Substitutions in an antibody Fv modelled against a Eubacteriales phage protein

Target, a phage protein from Eubacteriales (possibly a single domain of it): MIETVILEYLNQNLDVPVYMERPEKDIGEFVVLEKLGAGRTDHITKATFALQSFGNTLFRAAEINEEVKAAMDDLILLTEISRSQLNSDYNYTDTEKKRYRYQAVYDVTHY

Starting Fv: VH: QVQLQQSGPELEKPGASVKISCKASGYLFTRFDINWVKQSHGKSLEWIGLIKPEDGSTSYNQKFRGKATLTVDKSSSTAYMDLLSLTSEDSAVYFCARQSKLDGSFSYWGSGTPVTVSS VL: DIELTQSPAIMSASPGEKVTMTCSASSSVNYVHWYQQKSGTSPKRWIYDTSYLYSGVPGRFSGSGSGNSYSLTISSVEAEDDATYYCQQYDSLPATFGSGTKVEIK

Computed backbone of the complex, before any changes:
């Protein structure tokens, strides 16, 4: 699964842990990787990912988001990836749980 | 798995030089700065300096200027430290460490290279 | 250079005890980092920016402090906590480390 490849890559190239689900203990600084959807044509898959950066402050969430974007931009260095492109990013603070969060949305093309 | 694999133990005579290697694997080498640390007698830790693999630029603790020289080889993802004009005071374990871009702490450490300078 | 003085140098504790060690800076700093080192191994990332635990660090650990005075606390020690703990500042170059606090678990 391509999301497992991306998860491993991010954990190796970021200084915060990356999960595929919001952890049960929702504390500290981390990133959540979520596959939003995918489609396939001729053995080439296009997938959209959300990367949610949780910080202890809004500024920290923004800093983590910048490092996430830098790492995702370099995703094309993996042989499985032919394209990695930022769709959008924004302040996505979880006001219900009072957690500072930025979200980056990436369009990824892979084999 | 992020790994910093260091070269093995060195036994040298006073006045010699030694080159210690730190091979990085499991991540994009040029994304993170490499710091070097001396640990004397299993106790005190001293910061030697850092090197930025992207362009080879360095910053040294003044105490180690003229003693240590830091270099990188991007093609092999390896950082190097040269220690010059060894004395018994240089006997220590030397570590390389990958520095966090977010907080500046040393997030991954090499296994350490013991250097023994015999009298 | 900013000198970091750790106290005590050595302490003993029984499983379940609360342990607190201190790190005093010769000049005010904005934060310290903490590393754990077990005998014969490399230091490990433990606490960053005074109070934040790295992933995989047990919740019984905590850090606090400001200015010249910082501490690391283990709320209920376990046998695996037998190690030396070092504080570090990188706020003012050169980076400096404390002399370490060795925790011995009986």
């Amino acid at each position: 699964m391509i999301e497992t490849v991306i998860l491993e890559y991010l954990n190796q190239n970021l200084d915060v842990p990356v999960y595929m689900e919001r952890p049960e203990k929702d504390i500290g600084e981390f990133v959540v990787l979520e596959k939003l959807g995918a489609g396939r044509t001729d053995h080439i898959t296009k997938a959209t990912f959300a990367l949610q950066s949780f910080g202890n402050t809004l500024f920290r969430a923004a800093e983590i988001n910048e490092e996430v974007k830098a790492a995702m931009d370099d995703l094309i260095l993996l042989t499985e990836i032919s394209r990695s492109q930022l769709n959008s990013d924004y302040n996505y603070t979880d006001t219900e749980k009072k957690r500072y969060r930025y979200q980056a949305v990436y369009d990824v093309t892979h084999y | 798995q992020v790994q910093l694999q260091q070269s093995g133990p060195e036994l040298e005579k006073p006045g010699a030089s030694v080159k210690i290697s730190c091979k990085a694997s499991g991540y994009l080498f040029t994304r993170f700065d490499i710091n070097w640390v001396k640990q004397s007698h299993g106790k005190s830790l001293e910061w030697i300096g850092l090197i930025k693999p992207e362009d080879g630029s360095t910053s040294y603790n003044q105490k180690f200027r003229g003693k240590a020289t830091l270099t990188v080889d991007k093609s092999s993802s390896t950082a190097y430290m040269d220690l010059l004009s060894l004395t018994s005071e240089d006997s220590a374990v030397y570590f390389c460490a990958r520095q966090s871009k977010l907080d500046g702490s040393f997030s991954y450490w090499g296994s350490g290279t013991p250097v023994t300078v015999s009298s | 250079d900013i000198e970091l003085t750790q106290s005590p140098a050595i302490m003993s504790a029984s499983p379940g005890e609360k342990v607190t060690m201190t790190c005093s800076a010769s000049s005010s700093v904005n934060y310290v980092h903490w590393y754990q080192q077990k005998s014969g191994t490399s230091p490990k990332r433990w606490i960053y920016d005074t109070s934040y635990l790295y992933s995989g660090v047990p919740g019984r650990f905590s850090g606090s402090g400001s200015g010249n005075s910082y501490s690391l606390t283990i709320s209920s020690v376990e046998a695996e906590d037998d190690a030396t703990y070092y504080c570090q500042q990188y706020d003012s170059l050169p980076a400096t480390f404390g002399s370490g606090t060795k925790v011995e678990i009986k």

The site comprises two helical stretches of the target, Y9 to N13 and R60 to L77, together with loop residues L14 to P17, Y19, E29 and N56. At the outset, CDR-H1 lies over N13 and the neighboring helices, CDR-H3 meets D15 and the R60 to E67 stretch, and the light chain reaches P17, E29 and N56. Binder residues are prefixed VH or VL and numbered sequentially along each chain; unprefixed residues are the target's.

All structures and binding effects here are computed, not measured. Each mutant is built on and compared with the running best, initially the starting Fv.

1. The binder is altered by VH L28→I, in CDR-H1. Its predicted grip on the target stays much as it was. Like leucine, isoleucine rests against Y9 and L77 and hydrogen-bonds to N13 through its backbone. Contact with D74 lapses, while VH R31 gains a hydrogen bond to the A70 backbone. This hydrophobic patch appears to accept either isomer, and the running best is unchanged.

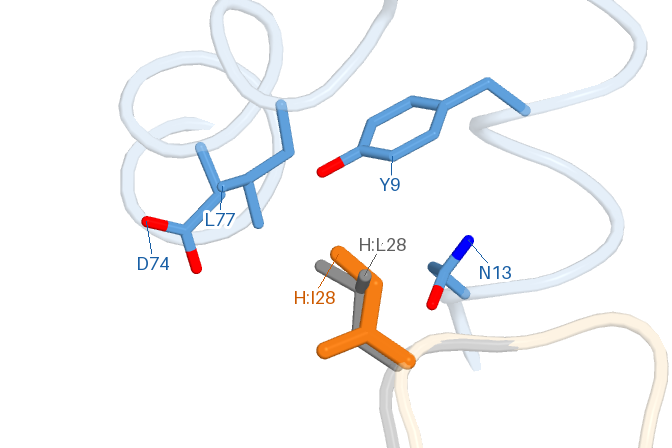
VH L28→I beside Y9, N13, D74 and L77, with the old side chain in gray, the new one in orange and target residues in blue. Throughout, dashed lines are the polar contacts of just the one model drawn; a bond that most other predictions lack is treated as absent in the text.

2. By the model's reckoning, the framework mutant VL Y48→E is a weaker binder than the running best. Tyrosine hydrogen-bonds to E29, whereas glutamate only grazes R60. A carboxylate cannot donate that bond and may be repelled by E29. VH R31 gains a hydrogen bond to the N13 backbone, but this evidently does not compensate, and the substitution is dropped.

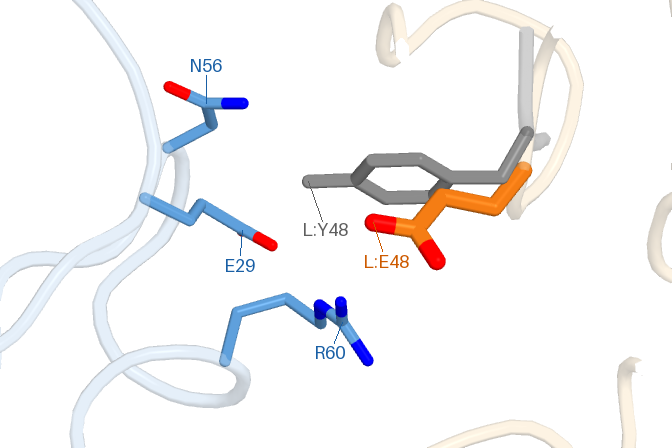
VL Y48→E with target E29, N56 and R60.

3. VL Y52→M, in CDR-L2, leaves the predicted stability of the complex essentially unchanged. Methionine takes over the tyrosine's contact with N56, suggesting that an aromatic ring is not required here. Elsewhere, VL D49 gains a salt bridge to R60 and VH S107 loses its hydrogen bond to D15. The running best keeps its tyrosine.

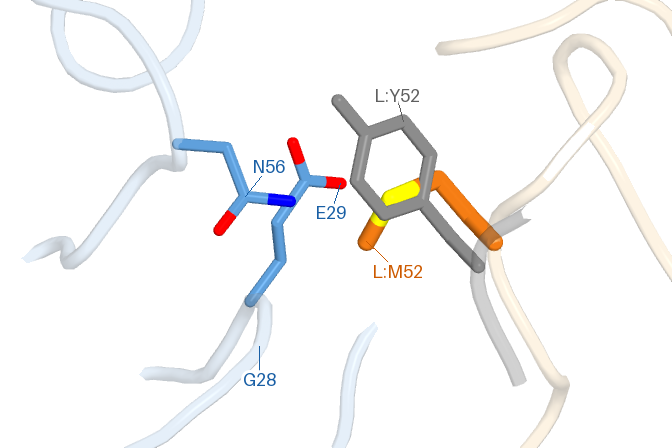
VL Y52→M with target G28, E29 and N56.

4. The binder is changed by VH R98→H, in CDR-H3. What follows for predicted binding is severe impairment. Arginine hydrogen-bonds to the Q12 backbone and forms a salt bridge with D15. Histidine, shorter and mostly neutral, is unlikely to do both, although the mutant cannot be placed reliably enough to inspect its contacts. Arginine is retained.

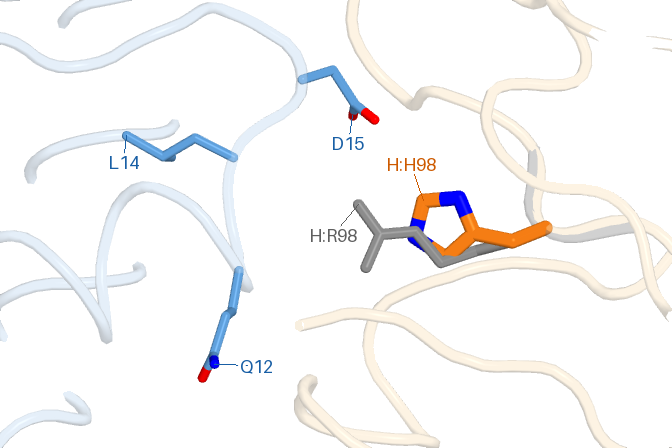
VH R98→H, laid onto the earlier design's pose, with target Q12, L14 and D15.

5. Placed together in the running best, VH R31→Q, VL Y52→T and VL S55→N seem, by prediction, highly unfavorable to binding. In CDR-H1, VH R31 had paired with E67 and D74 and lain against A71; in CDR-L2, VL Y52 had met N56 and VL S55 had met P17. No dependable binding mode emerges. Removing a positive charge between acidic residues is a plausible cause, but the substitutions are not tested separately, and none is kept.

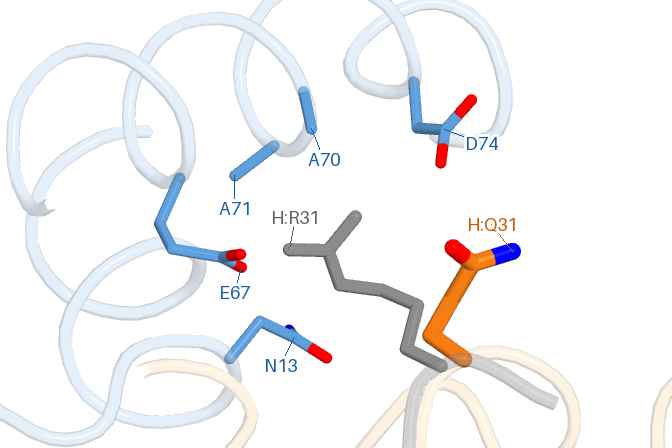
VH R31→Q with target N13, E67, A70, A71 and D74.

6. With VL Y48→F, the modelled interaction is undermined. Phenylalanine keeps the ring but lacks the hydroxyl, so the hydrogen bond to E29 disappears and only glancing contact with E29 and R60 remains. Taken with mutant 2, this points to the hydroxyl as an important part of the tyrosine, which stays.

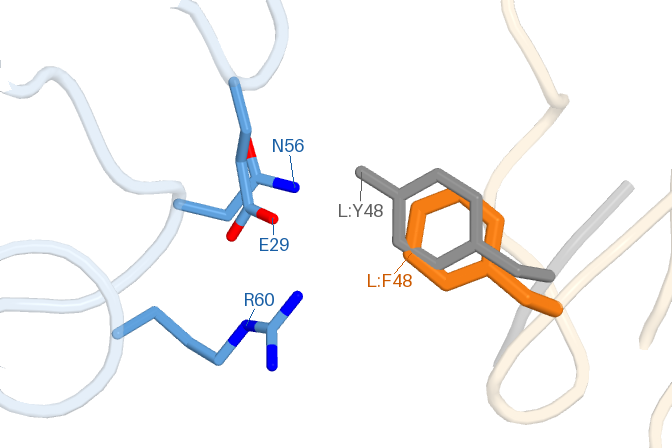
VL Y48→F with target E29, N56 and R60.

7. The binder is altered by VH G26→S, in CDR-H1. Its predicted grip on the target is thereby tightened. Both residues merely brush Q12, and VH S107 loses its hydrogen bond to D15, so the contacts do not explain the gain. Serine may restrict a flexible loop backbone, though this is conjecture. The mutant becomes the running best.

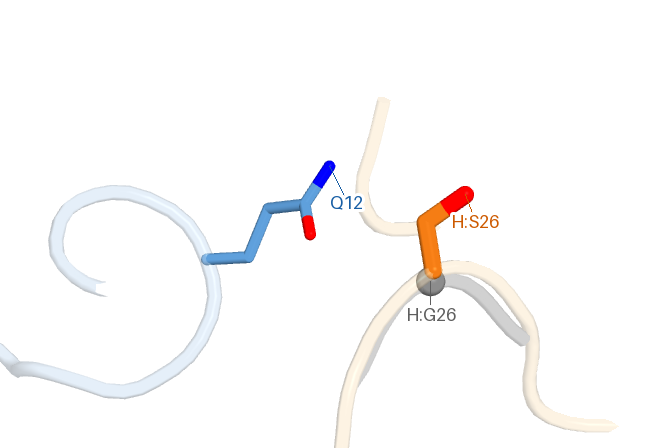
VH G26→S with target Q12.

8. By the model's reckoning, VH R98→G gives a far weaker binder than the running best. Glycine has no side chain with which to reach the Q12 backbone or D15, and it may also loosen the base of CDR-H3. As with histidine, the model finds no trustworthy placement. Both results suggest a need for arginine's length and charge, and it is again retained.

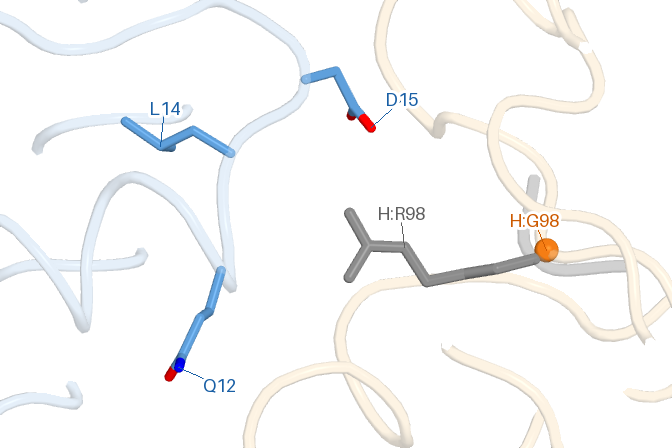
VH R98→G, laid onto the earlier design's pose, with target Q12, L14 and D15.

9. The combination of VH Y27→A, VH F32→Y and VL Y52→N is predicted to destabilize the complex greatly. VH residue 27 exchanges its contact with Q12 for a backbone hydrogen bond to N13. VH residue 32, previously resting on N13, now hydrogen-bonds to that residue's backbone and to E67, while VL N52 scarcely reaches N56. VH S26 and VH R98 also gain hydrogen bonds to N13, but VH L28 leaves Y9 and L77 for A71, which VH R31 releases. CDR-H1 appears to have shifted, trading hydrophobic packing for polar bonds that do not repay it. No single substitution can be blamed, and all are discarded.

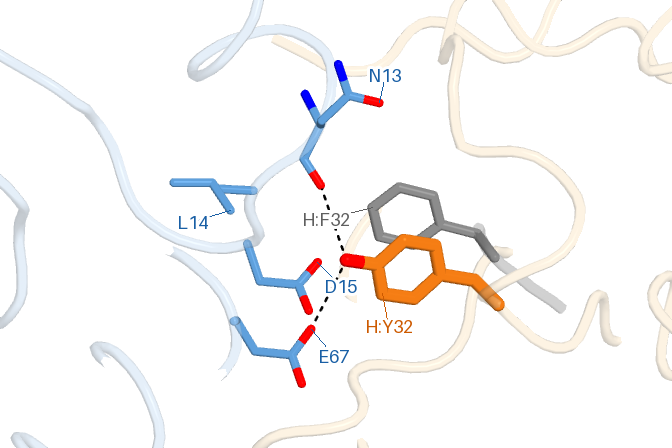
VH F32→Y with target N13, L14, D15 and E67.

10. The binder is changed by VH S26→L, VH F32→K and VH S107→D. Predicted binding is heavily impaired, and the mutant has no reliable position on the target. Previously, VH S26 lightly touched Q12, VH F32 rested on N13, and VH S107, in CDR-H3, lay just within reach of D15. An aspartate near D15 could be repelled, and lysine poorly replaces an aromatic face, but these effects cannot be separated from that of the bulkier leucine. The running best stands.

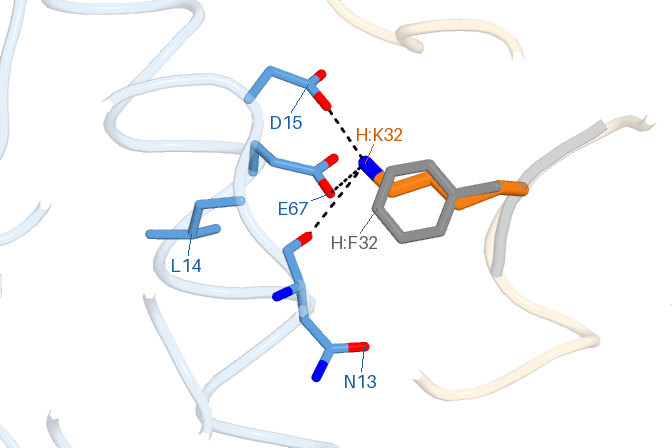
VH F32→K with target N13, L14, D15 and E67.

11. In the model, VH K101→Y, in CDR-H3, seems strongly unfavorable to binding. Tyrosine still lies against E67, but the backbone hydrogen bond to D15 is lost, as is the contact between VH L102 and D15. The ring probably displaces the loop, and it also removes a positive charge from an acidic neighborhood. Lysine is kept.

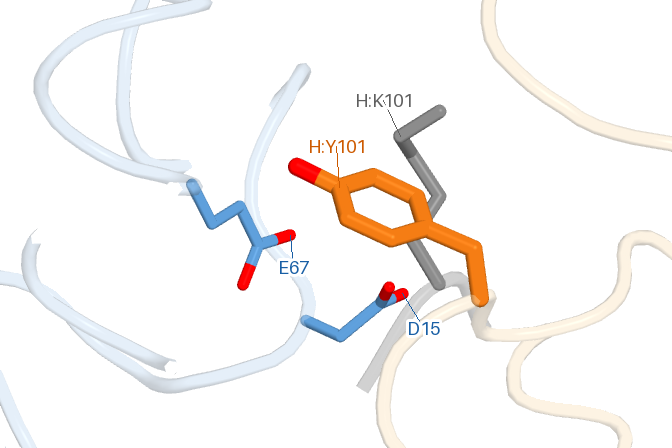
VH K101→Y with target D15 and E67.

12. With VH Y27→F, VH L28→I and VL L93→S together, the predicted interaction is reinforced. VH F27 skims Q12 and N13, where tyrosine had pressed against Q12. VH I28 preserves the leucine's contacts with Y9, N13 and L77, including the backbone hydrogen bond. VL residue 93, in CDR-L3, has no persistent target contact in either form. VH S107 regains its hydrogen bond to D15, but the source of the gain is unclear; VH L28→I alone made little difference in the starting Fv. All three substitutions enter the running best.

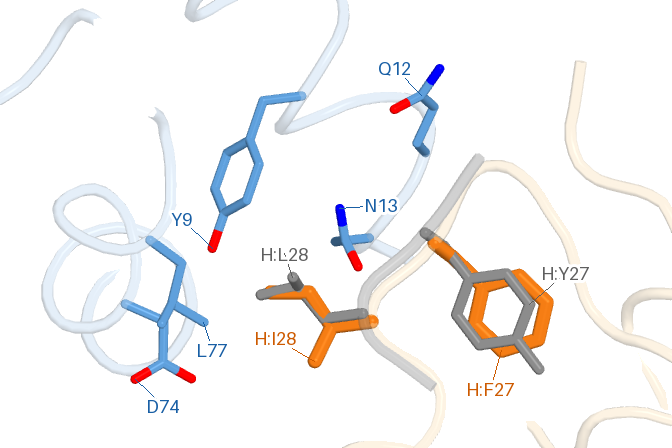
VH L28→I and VH Y27→F with target Y9, Q12, N13, D74 and L77.

13. The binder is altered by VH S100→F and VH L102→F, both in CDR-H3, and by VL Y48→N. Its predicted grip is thereby greatly loosened. VH F100 adds V16 to the serine's contact with D15. VH F102 still meets R60, E63 and E67, but gives up the leucine's contacts with D15 and I64 and its backbone hydrogen bond to R60. VL Y48 had by now engaged E29, N56 and R60; asparagine holds none of them. VH K101 loses its backbone bond to D15, and salt bridges gained from VH R31 and VH K101 to E67 do not rescue the mutant. The added rings may crowd CDR-H3, and nothing is carried forward.

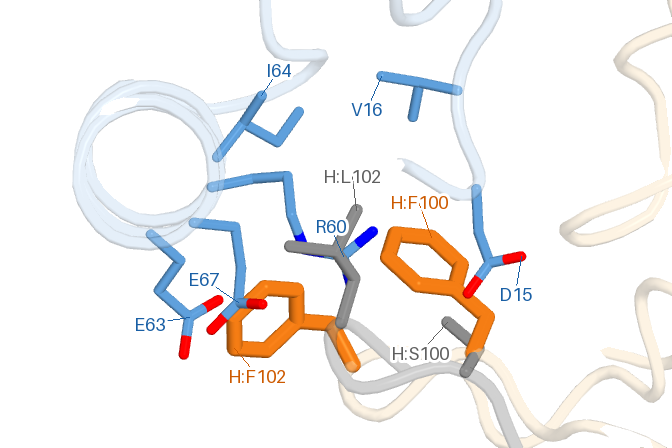
VH L102→F and VH S100→F with target D15, V16, R60, E63, I64 and E67.

14. By the model's reckoning, the mutant carrying VH S26→R, VH F32→L and VH L102→N is a much weaker binder than the running best. The original residues contact Q12, N13 and the surface around I64, respectively. The mutant cannot be positioned with confidence, so its contacts are unknown. Polar asparagine may be a poor partner for I64, but either CDR-H1 substitution could also contribute. All are set aside.

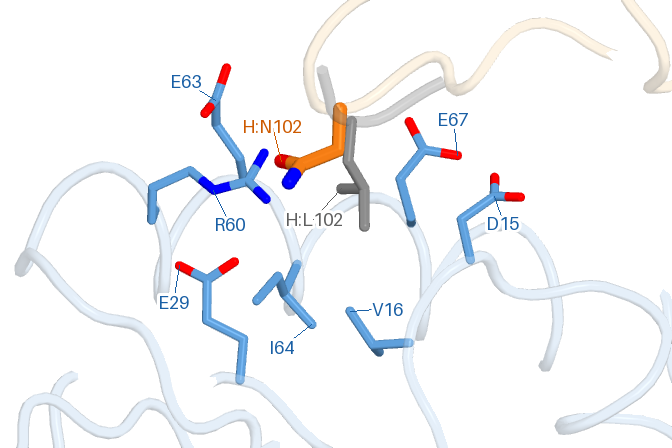
VH L102→N, laid onto the earlier design's pose, with target D15, V16, E29, R60, E63, I64 and E67.

15. On its own, VL Y48→N destabilizes the modelled complex. The tyrosine's hydrogen bonds to E29 and N56 and its packing against E29 and R60 all disappear. Asparagine can donate hydrogen bonds but is presumably too short to do so here, and tyrosine stays. The loss is smaller than in mutant 13, implying that the CDR-H3 substitutions added to the damage there.

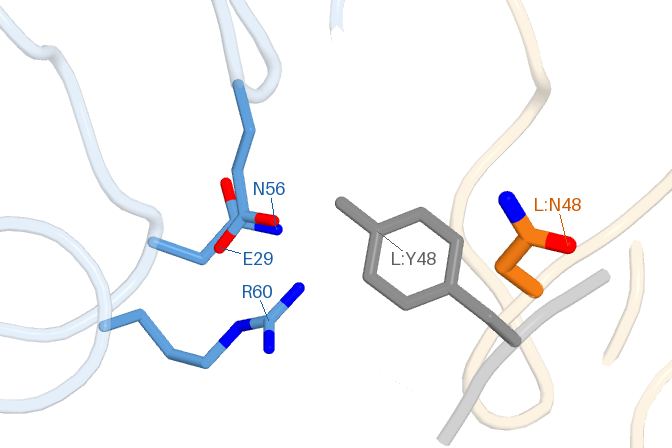
VL Y48→N with target E29, N56 and R60.

16. The binder is changed by VH L102→R. What follows for predicted binding is a large impairment. Leucine nestles among D15, E63, I64 and E67, with its backbone bonded to R60. Arginine instead turns toward D15 and V16, hydrogen-bonding to the D15 backbone and bringing its charge close to R60. VH K101 gains a salt bridge to E67, but the bonds from VH S107 to D15 and from VL Y48 to N56 are lost. Despite its acidic rim, this spot seems to prefer a compact hydrophobic residue, and leucine remains.

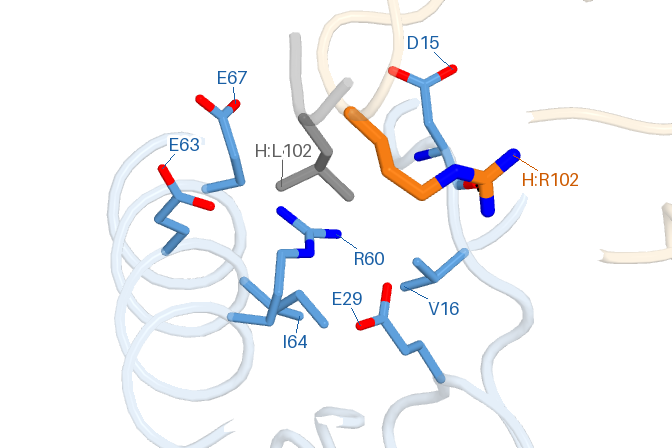
VH L102→R with target D15, V16, E29, R60, E63, I64 and E67.

17. VH E54→S, in CDR-H2, seems inconsequential for predicted binding. Neither residue makes lasting contact with the target, which is consistent with a position outside the interface. The running best is unchanged.

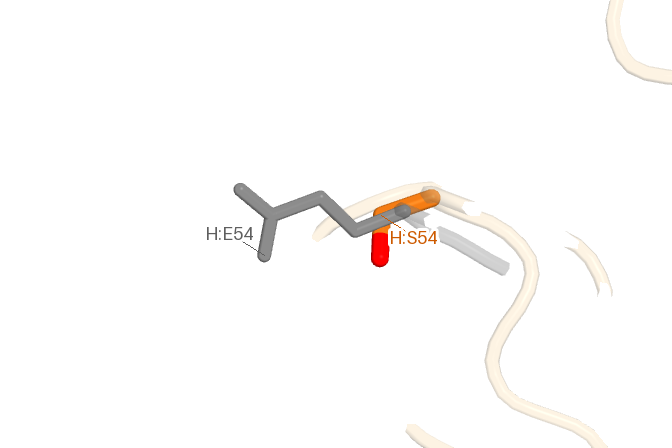
VH E54→S, with no target residue near enough to be drawn.

The overall best is mutant 12, which carries VH G26→S, VH Y27→F, VH L28→I and VL L93→S. It is predicted to bind far better than the starting Fv, although its modelled interface is only moderately certain.

Final Fv: VH: QVQLQQSGPELEKPGASVKISCKASSFIFTRFDINWVKQSHGKSLEWIGLIKPEDGSTSYNQKFRGKATLTVDKSSSTAYMDLLSLTSEDSAVYFCARQSKLDGSFSYWGSGTPVTVSS VL: DIELTQSPAIMSASPGEKVTMTCSASSSVNYVHWYQQKSGTSPKRWIYDTSYLYSGVPGRFSGSGSGNSYSLTISSVEAEDDATYYCQQYDSSPATFGSGTKVEIK

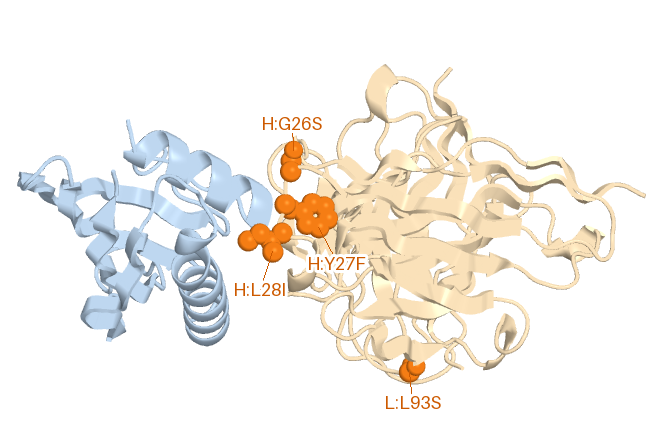
The whole final complex, with the target in pale blue, the binder in pale orange and side chains that differ from the start as orange spheres.

The predictions favor a binder anchored by CDR-H3 around D15. They call for arginine at VH 98 to bridge D15 and the Q12 backbone, lysine at VH 101 beside E67 with its backbone bonded to D15, and leucine at VH 102 against I64. At VL 48 they favor tyrosine, which has both the reach and the hydroxyl to bond to E29. In CDR-H1, either leucine or isoleucine at VH 28 suits Y9 and L77, and serine is preferred to glycine at VH 26. VH R31 near D74 and VH F32 on N13 appear worth keeping, though they were changed only in combinations, and VH D103 pairs with R60 in the final model. VL 52 tolerates methionine, and VH 54 tolerates serine.

The predictions argue against shortening VH R98, removing the hydroxyl or ring of VL Y48, putting a positive charge at VH 102 near R60, and introducing aromatic bulk at VH 100 to 102. Extra hydrogen bonds or salt bridges do not appear to pay when they come at the cost of the existing hydrophobic packing and backbone bonds.